Interviewer: The target is the dual-specificity RNA pseudouridine synthase RluA from Pseudomonadota: MPSEVTIVHLDEDLIAIDKPAGLLSVPGRGPDKQDCASGRVQARHPGALVVHRLDQATSGLLVFARHLAAQQALSRAFEQRQVQKHYVAVVWGDPGASGLIDLPLAADWPNRPRQLVDPVHGRPSQTAWQRLAFDGVQSRLALAPLTGRAHQLRVHLLAIGHPIVGDALYDPERPAPRLLLHAQALSLPHPQGQQLHLECPCPF

The starting design is a 75-residue minibinder: MKFSDEDFEELVELFEEQVERVAEADGVTKFSKEDLDFIIRHFLNLQVDFSEDDNEILEKLVAALRRKFKDYLEQ

In silico complex, binder last:
Amino acid sequence: MPSEVTIVHLDEDLIAIDKPAGLLSVPGRGPDKQDCASGRVQARHPGALVVHRLDQATSGLLVFARHLAAQQALSRAFEQRQVQKHYVAVVWGDPGASGLIDLPLAADWPNRPRQLVDPVHGRPSQTAWQRLAFDGVQSRLALAPLTGRAHQLRVHLLAIGHPIVGDALYDPERPAPRLLLHAQALSLPHPQGQQLHLECPCPF
Amino acid sequence: MKFSDEDFEELVELFEEQVERVAEADGVTKFSKEDLDFIIRHFLNLQVDFSEDDNEILEKLVAALRRKFKDYLEQ
């Protein structure tokens, strides 16, 4: 079977896929890090251009532009917080019914790819969450990050004491088959101007 | 944050692939100054999560890539 990705949406300006967990968004360093979502999309659609990334371990919606003007429009929409992002996660414990995590984030440069909460040098980062269910051990959360910092959801949930189930980097003592984090929906301005809503089913 | 000469050489190789892909996607061989600047900055922000304190390093990398890839500039 060829290594393909599920296309959720395809038009003249953009492509959206459902990225599987464990696949890099873009190529990394070295021959073992060349298989990635951008490469697979570009094999079928050579003009596809990267707009944003998901963490390697995160599944769900990833959007590509099909030309420079679309790349500029979509990149601006992400930068100006015009993209509404909705994730689903399963975390250890019970963080309560809802909340807002407002903690600045920065790269932990000596320990790349780790990120950390950095009150002095970090960039502003906010994540809203709502508990959908609690089974006595784990909670299912709807997450709405208002910013898009690297590992933001993973570090924010760790920082409030409720790391995401299966996070090999931030909670290695409690392994699971995958990180239980999924980019379930995006609402964004299409390069042509209309509002576009995208979603894909959560696989866990 | 420090960028070694080896780190910069890696960025150059990766950026060459990216700028060629943008050129092919648009069917062009050269870009306006504004478009090339966007391509460079977008690429760098995808490779590195720059903090507010990293602006000086970012601007040096932008300048270096602009210089290295000046042949892609319209004129």
């Amino acid at each position: 079977m060829p290594s393909e990705v599920t296309i959720v949406h395809l038009d003249e300006d953009l492509i959206a896929i459902d990225k599987p967990a464990g696949l890099l968004s873009v190529p990394g360093r070295g021959p073992d890090k060349q298989d990635c979502a951008s490469g697979r999309v570009q094999a079928r659609h050579p003009g596809a251009l990267v707009v944003h990334r998901l963490d390697q371990a995160t599944s769900g919606l990833l959007v590509f532009a099909r030309h420079l003007a679309a790349q500029q429009a979509l990149s601006r929409a992400f930068e100006q917080r015009q993209v509404q992002k909705h994730y689903v996660a399963v975390v250890w414990g019970d963080p309560g019914a809802s909340g807002l995590i407002d903690l600045p984030l920065a790269a932990d440069w000596p320990n790349r790819p780790r990120q950390l909460v950095d009150p002095v040098h970090g960039r502003p980062s906010q994540t809203a969450w709502q508990r959908l269910a609690f089974d006595g051990v784990q909670s299912r959360l709807a997450l709405a990050p208002l910013t898009g910092r690297a590992h933001q959801l993973r570090v924010h949930l760790l920082a409030i004491g409720h790391p995401i189930v299966g996070d090999a980097l931030y909670d290695p003592e409690r392994p699971a088959p995958r990180l239980l984090l999924h980019a379930q929906a995006l609402s964004l301005p299409h390069p042509q101007g209309q509002q576009l809503h995208l979603e894909c089913p959560c696989p866990f | 944050m420090k960028f070694s000469d080896e780190d910069f050489e890696e960025l150059v190789e990766l950026f060459e692939e990216q700028v060629e892909r943008v050129a092919e996607a648009d069917g062009v061989t050269k870009f306006s100054k504004e478009d090339l600047d966007f391509i460079i900055r977008h690429f760098l922000n995808l490779q590195v999560d720059f903090s507010e304190d990293d602006n000086e390093i970012l601007e040096k990398l932008v300048a270096a890539l602009r210089r290295k890839f000046k042949d892609y500039l319209e004129q």

How does it sit?

Designer: Mainly on two helices. Binder Val22, Asp26, Asp35 and Phe38 gather around target Leu68, while binder Leu46 lies along target Val50, His52 and Arg53. Binder loops reach target Trp109 and His121. All structures and effects described here are computed, not measured.

Interviewer: Take p.Val22Ala with p.Asp35Tyr. What do the old residues touch?

Designer: Both rest on target Leu68, with Val22 also against target Leu49 and Asp35 hydrogen-bonded to target Gln72. The variant ranks far lower. Ala22 hardly reaches either leucine, and although Tyr35 bonds to target Gln71, binder Phe38 and Ile39 leave Leu68. Looser hydrophobic packing probably hurts, but either substitution could be responsible.

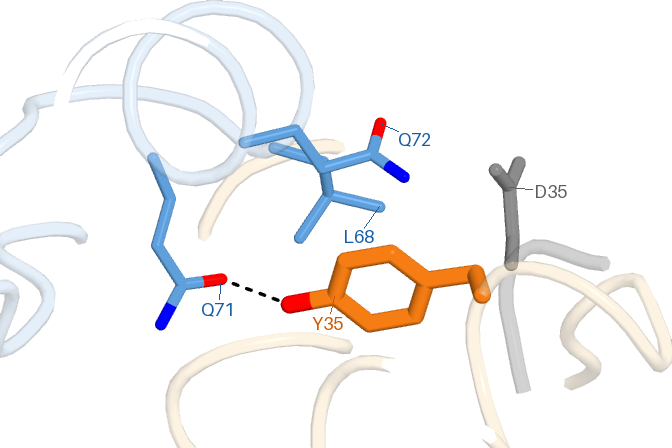
p.Asp35Tyr beside target Leu68, Gln71 and Gln72, with the old side chain gray, the new one orange and target residues blue. The close-ups each come from a single predicted structure, whose polar contacts are dashed; the text follows the consensus of the predictions, so the two can differ.

Interviewer: What about p.Asp26Glu and p.Glu52Lys?

Designer: Asp26 lies against target Leu68 and bonds to its backbone, while Glu52 only grazes target Arg123. This pair ranks higher and becomes the template, the design that further substitutions build on. Glu26 keeps the same contacts. Lys52 lies against target His121 and bonds to the backbone of target Val120, so its long reach may be what helps.

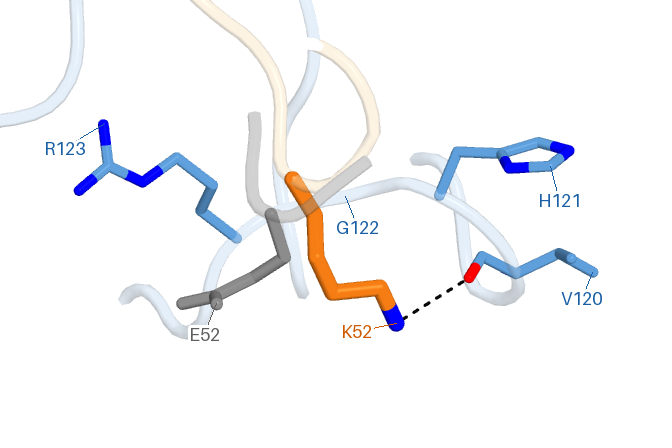
p.Glu52Lys near target Val120, His121 and Arg123.

Interviewer: How do p.Leu14Gln and p.Val22Met fare?

Designer: Leu14 sits on target Pro27, and Val22 on target Leu49 and Leu68. The variant ranks lower. Gln14 largely loses the proline, Met22 keeps only Leu49, and binder Arg21 gives up hydrogen bonds. A polar amide may suit proline poorly, and flexible methionine may fit less snugly than valine.

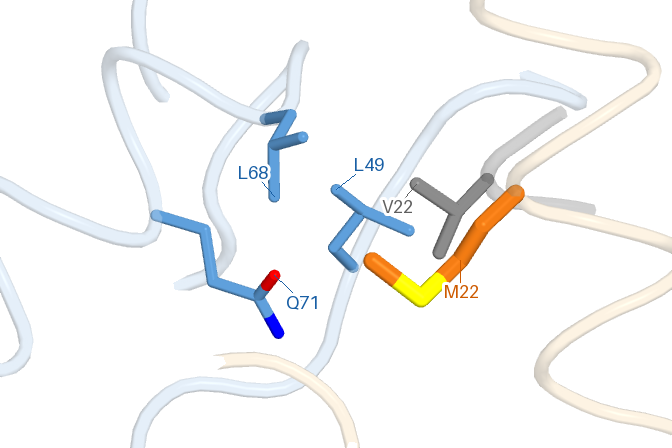
p.Val22Met with target Leu49, Leu68 and Gln71.

Interviewer: And p.Glu26Asp with p.Asp53Glu?

Designer: Glu26 holds target Leu68, and Asp53 touches and hydrogen-bonds to target His121. Together the swaps rank far lower. Both new residues keep those contacts, which leaves the drop unexplained locally. However, binder Asp49 loses target Arg53 and Gln115, and binder Lys52 loses target Val120, suggesting a shifted loop.

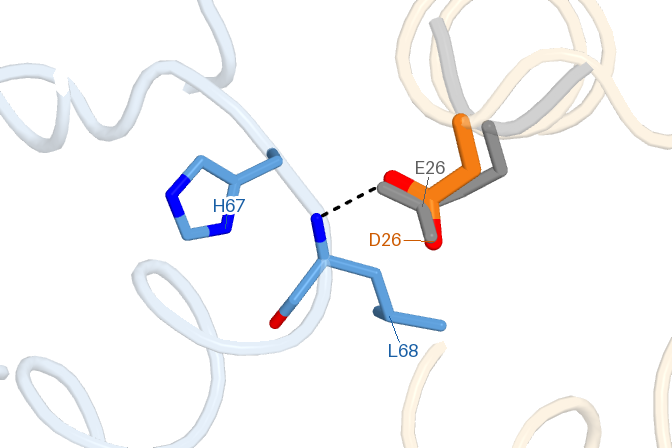
p.Glu26Asp next to target His67 and Leu68.

Interviewer: What happens with p.Met1Phe and p.Phe38Val?

Designer: Met1 has no consistent partner in this template, whereas Phe38 covers target Leu68, Gln71, Gln72 and Ser75. The result ranks far lower, and the binder cannot be placed reliably. Valine is probably too small to cover that stretch of helix, though Phe1 may contribute.

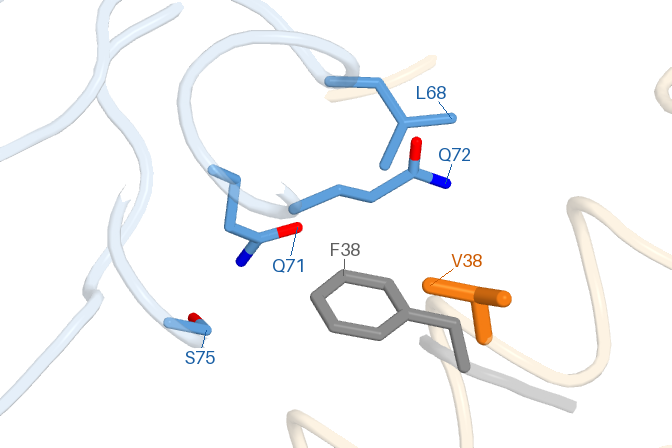
p.Phe38Val facing target Leu68, Gln71, Gln72 and Ser75.

Interviewer: Consider p.Lys2Tyr and p.Phe3Ile.

Designer: Lys2 leans on target Trp109, and Phe3 brushes target Arg29. This variant ranks higher, so both substitutions join the template. Tyr2 makes a backbone hydrogen bond to Trp109, Ile3 settles against that tryptophan, and binder Asp7 gains a salt bridge with target Arg112. The broad indole ring plausibly welcomes a hydrophobic neighbor.

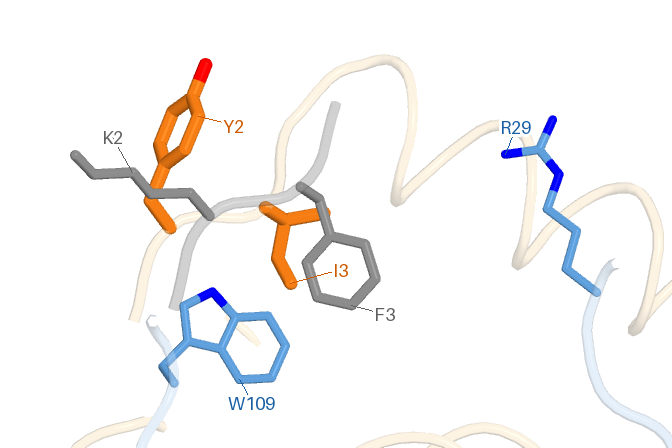
p.Lys2Tyr and p.Phe3Ile with target Arg29 and Trp109.

Interviewer: Where do p.Tyr2Glu and p.Ala25Glu lead?

Designer: Tyr2 has that backbone bond to target Trp109, and Ala25 sits against target Gly47. With two glutamates, the design ranks far lower. Glu2 scarcely meets Trp109. Glu25 adds target His67, but binder Phe31 leaves target Leu68, and binder Asp49 again loses its partners. Charge near the indole or crowding at the glycine could explain it.

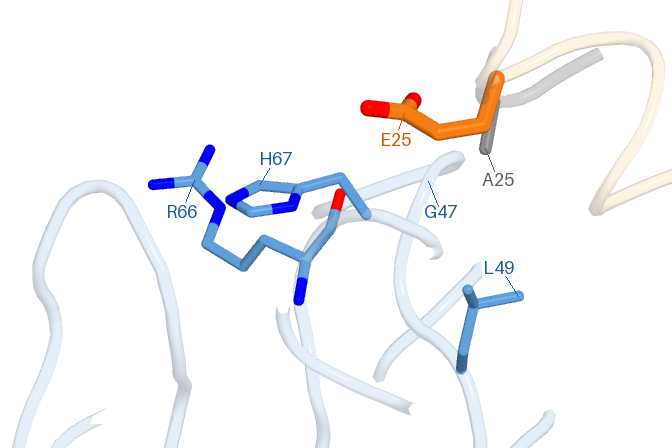
p.Ala25Glu among target Gly47, Leu49, Arg66 and His67.

Interviewer: What about p.Gln47Phe and p.Asp49Tyr?

Designer: Gln47 skims target Val26, while Asp49 forms a salt bridge with target Arg53 and a hydrogen bond with target Gln115. This one ranks lower. Phe47 rests on Val26, and Tyr49 bonds to Arg53 and touches target Ala150. Neutral tyrosine cannot replace the charge pairing, which, with weaker contact at target Trp109, may outweigh the added packing.

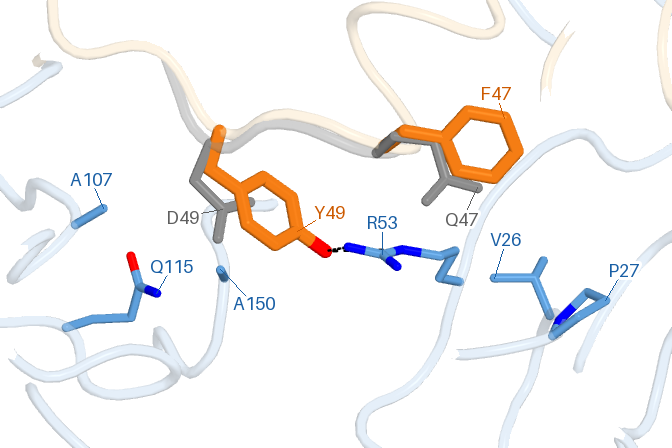
p.Gln47Phe and p.Asp49Tyr with target Val26, Arg53, Gln115 and Ala150.

Interviewer: How about p.Phe38Asn with p.Leu46Gly?

Designer: Phe38 spans the target's Leu68 helix. Leu46 lies on target Val50, His52 and Arg53, bonding to the last through its backbone. The pair ranks far lower, with no dependable placement. Removing two large hydrophobic side chains probably strips the core of the interface, and glycine may also loosen the helix.

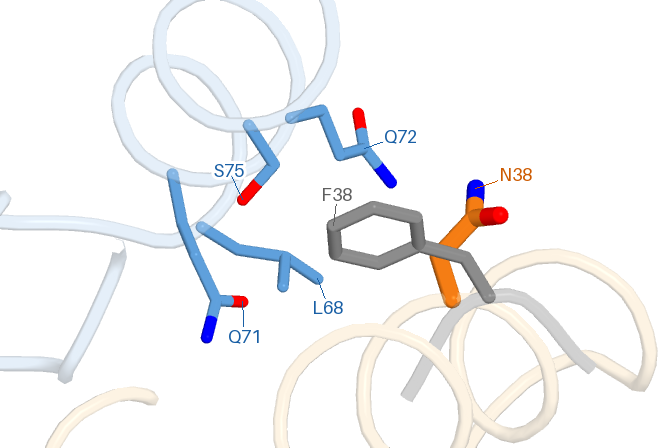
p.Phe38Asn opposite target Leu68, Gln71, Gln72 and Ser75.

Interviewer: And p.Glu10Ala with p.Leu46Lys?

Designer: Glu10 lies along target Arg29, and Leu46 occupies the site just described. The variant ranks far lower. Ala10 hardly reaches Arg29. Lys46 keeps the backbone bond but stops packing against target Arg53, and binder Tyr2, Ile3 and Val48 leave target Trp109. Positive charge beside Arg53 may be unwelcome, though losing the acid could matter too.

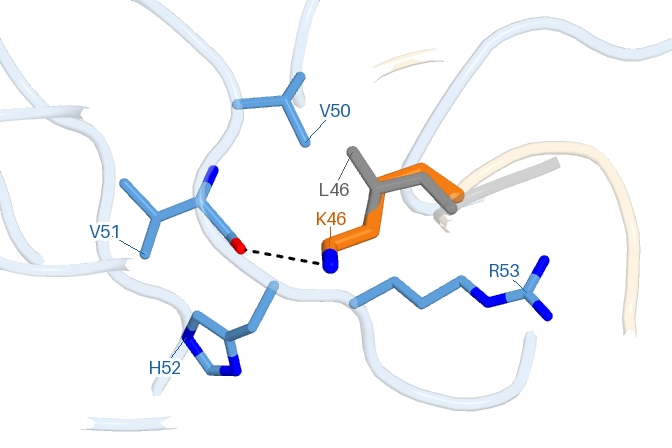
p.Leu46Lys with target Val50, Val51, His52 and Arg53.

Interviewer: What do p.Asp35Lys and p.His42Trp do?

Designer: Asp35 touches target Leu68 and bonds to target Gln72. His42 rests on target Val51 and bonds to target Ser75 and the target's Val50 backbone. This combination ranks far lower, and its position on the target is uncertain. Tryptophan may be too bulky for that polar niche, but the charge reversal is also suspect.

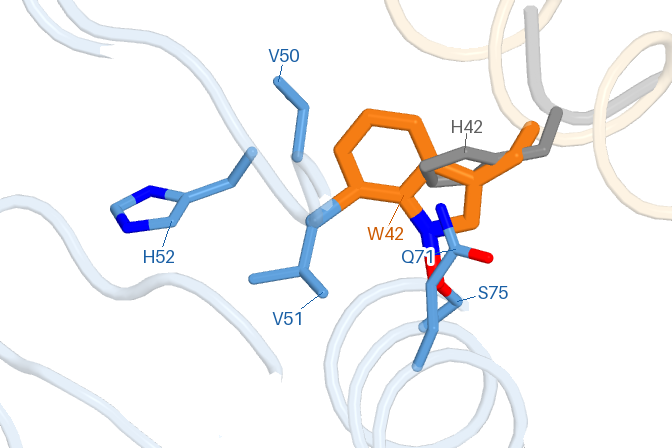
p.His42Trp near target Val50, Val51, Gln71 and Ser75.

Interviewer: Take p.Gln47Tyr and p.Ser51Asn.

Designer: Gln47 is only just touching target Val26, and Ser51 sits by target His121. The design ranks higher, and both are carried forward. Tyr47 rests on Val26 and bonds to the backbone of target Pro27, which phenylalanine's side chain cannot do. Asn51 lies against target Ala106 and Ala107, bonding to the latter's backbone. Both seem to pair packing with a hydrogen bond, so the credit cannot be divided.

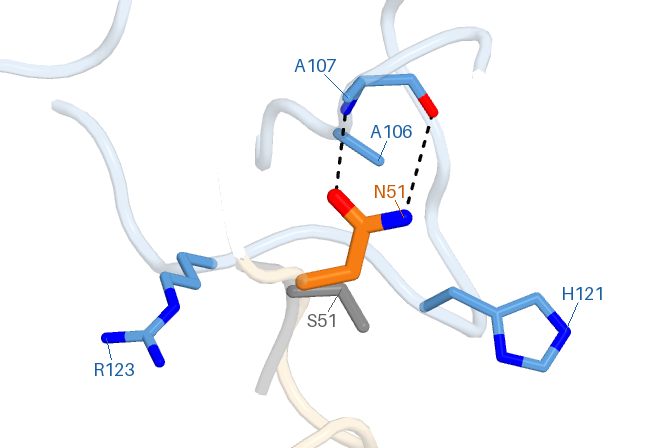
p.Ser51Asn with target Ala106, Ala107, His121 and Arg123.

Interviewer: What comes of p.Leu14Phe and p.Phe50His?

Designer: Leu14 now contacts target Gly28, and Phe50 grazes target Arg123. The variant ranks lower. Phe14 moves to target Val26 and His50 bonds to Arg123, but binder Glu13 loses its salt bridge with target Arg29, and binder Tyr2 and Phe31 lose contacts too. The larger ring at 14 may nudge the first helix.

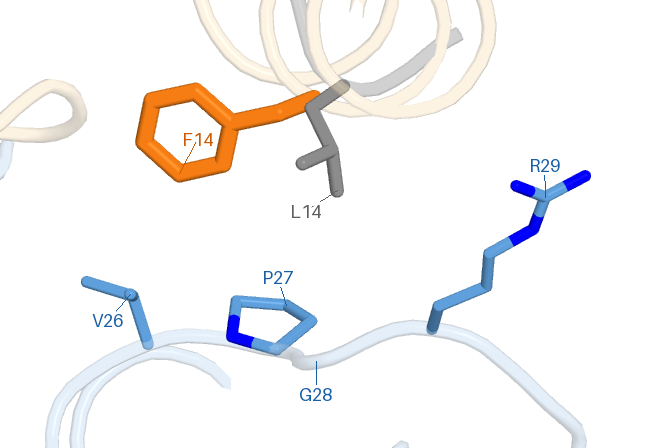
p.Leu14Phe beside target Val26, Pro27, Gly28 and Arg29.

Interviewer: And p.Met1Leu with p.Glu6Tyr?

Designer: Met1 rests on target Trp109 here, while Glu6 brushes target Arg29. These rank lower. Leu1 has no lasting contact. Tyr6 lies on target Gly28 and Arg29 and bonds to the target's Pro27 backbone, while the salt bridges change partners and binder Leu14 leaves Gly28. The new contacts appear to come at the expense of existing ones.

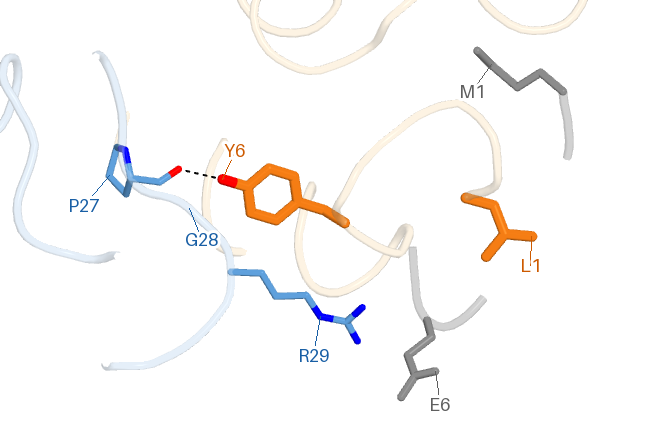
p.Met1Leu and p.Glu6Tyr with target Pro27, Gly28 and Arg29, the old binder laid onto the new pose.

Interviewer: How do p.Met1Ile and p.Asn51Asp compare?

Designer: Met1 touches target Trp109, and Asn51 holds target Ala106 and Ala107. The pair ranks far lower. Ile1 keeps the tryptophan, although binder Ile3 loses it, and Asp51 makes only glancing contacts. Aspartate lacks asparagine's side-chain hydrogen-bond donor, a likely reason the bond to Ala107 disappears.

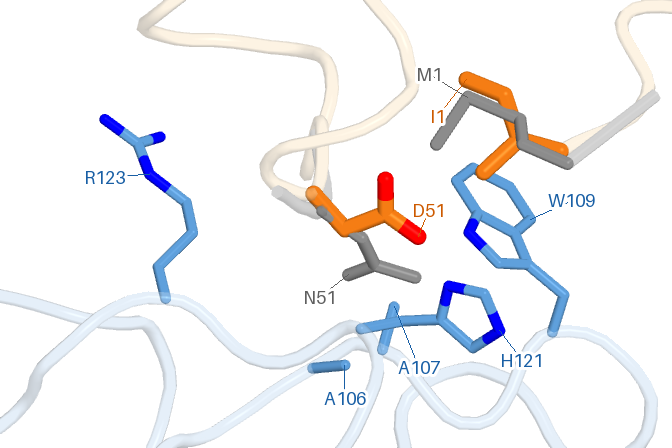
p.Met1Ile and p.Asn51Asp with target Ala106, Ala107, Trp109, His121 and Arg123.

Interviewer: What about p.Glu26Ala and p.Phe50Asn?

Designer: Glu26 touches target Leu68 and bonds to its backbone, whereas Phe50 hardly meets target Arg123. This variant ranks far lower. Ala26 loses contact, and although Asn50 bonds to Arg123, binder Tyr47 and Asn51 give up some of their hold. The missing carboxylate may hurt, or Phe50 may help shape its own loop.

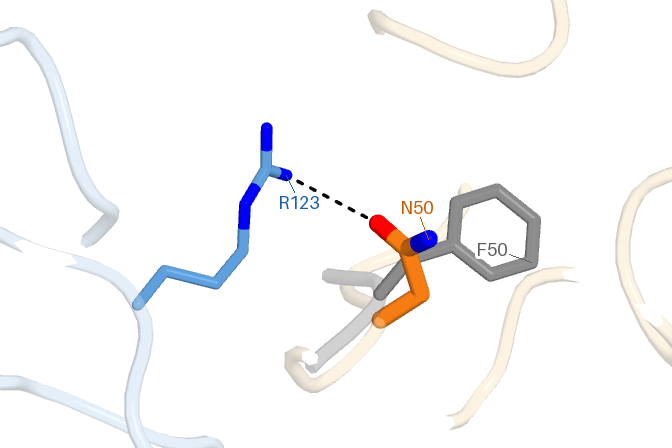
p.Phe50Asn next to target Arg123.

Interviewer: And p.Glu26Asp with p.Lys52Gln?

Designer: Glu26 still holds target Leu68. Lys52 bonds to the target's Val120 backbone and lies against target His121, sharing a backbone-to-backbone bond with it. The variant ranks about level, and the template stays. Asp26 preserves the Leu68 contacts, while Gln52 keeps only the backbone-to-backbone bond. Either acid seems acceptable at 26, which points to p.Asp53Glu in the earlier drop, albeit in a different template. Lysine's extra contacts look dispensable.

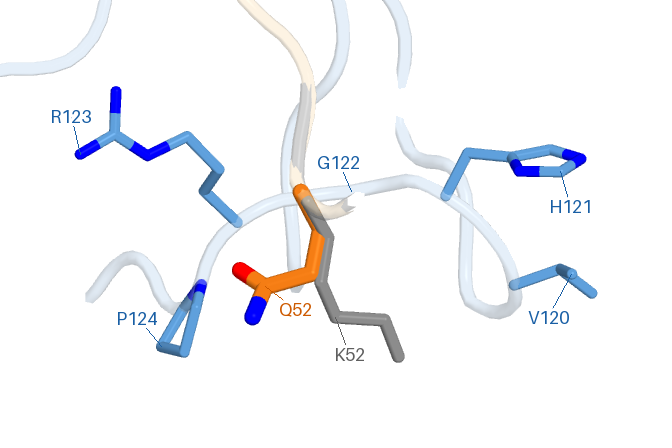
p.Lys52Gln with target Val120, His121 and Arg123.

Interviewer: Which design is best overall?

Designer: The one carrying p.Lys2Tyr, p.Phe3Ile, p.Asp26Glu, p.Gln47Tyr, p.Ser51Asn and p.Glu52Lys. It ranks far higher than the start, with a confidently predicted interface: MYISDEDFEELVELFEEQVERVAEAEGVTKFSKEDLDFIIRHFLNLYVDFNKDDNEILEKLVAALRRKFKDYLEQ

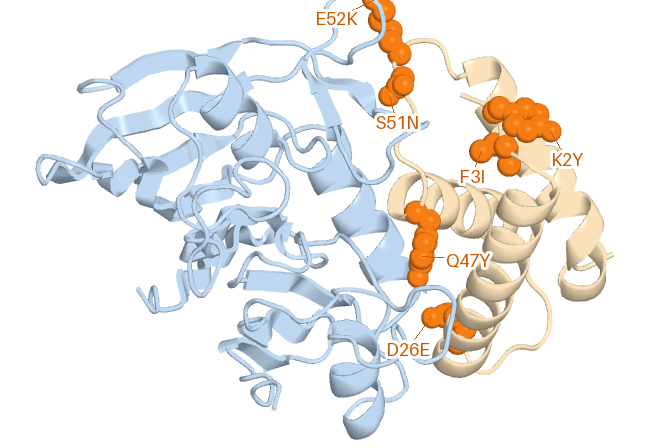
The final complex, with the target pale blue, the binder pale orange and side chains that differ from the start as orange spheres.

Interviewer: What does this target want from a binder?

Designer: Substitutions come in pairs, so individual roles remain inferences. The predictions favor a hydrophobic center, with binder Val22 and Phe38 around target Leu68 and binder Leu46 beside target Val50 and Arg53. Nearby, they favor acids at binder positions 26 and 35 and a compact hydrogen-bonding histidine at 42.

Farther out, they favor binder Tyr2 and Ile3 at target Trp109, binder Asp49 against target Arg53, and binder Asp53 at target His121. Binder Tyr47 and Asn51 suit the target's exposed backbone, and binder position 52 accepts lysine or glutamine.

They disfavor shrinking the central hydrophobic residues, crowding binder positions 25 or 42, and placing charge at binder positions 2, 46 or 51. Extra hydrogen bonds that cost established contacts are also best avoided.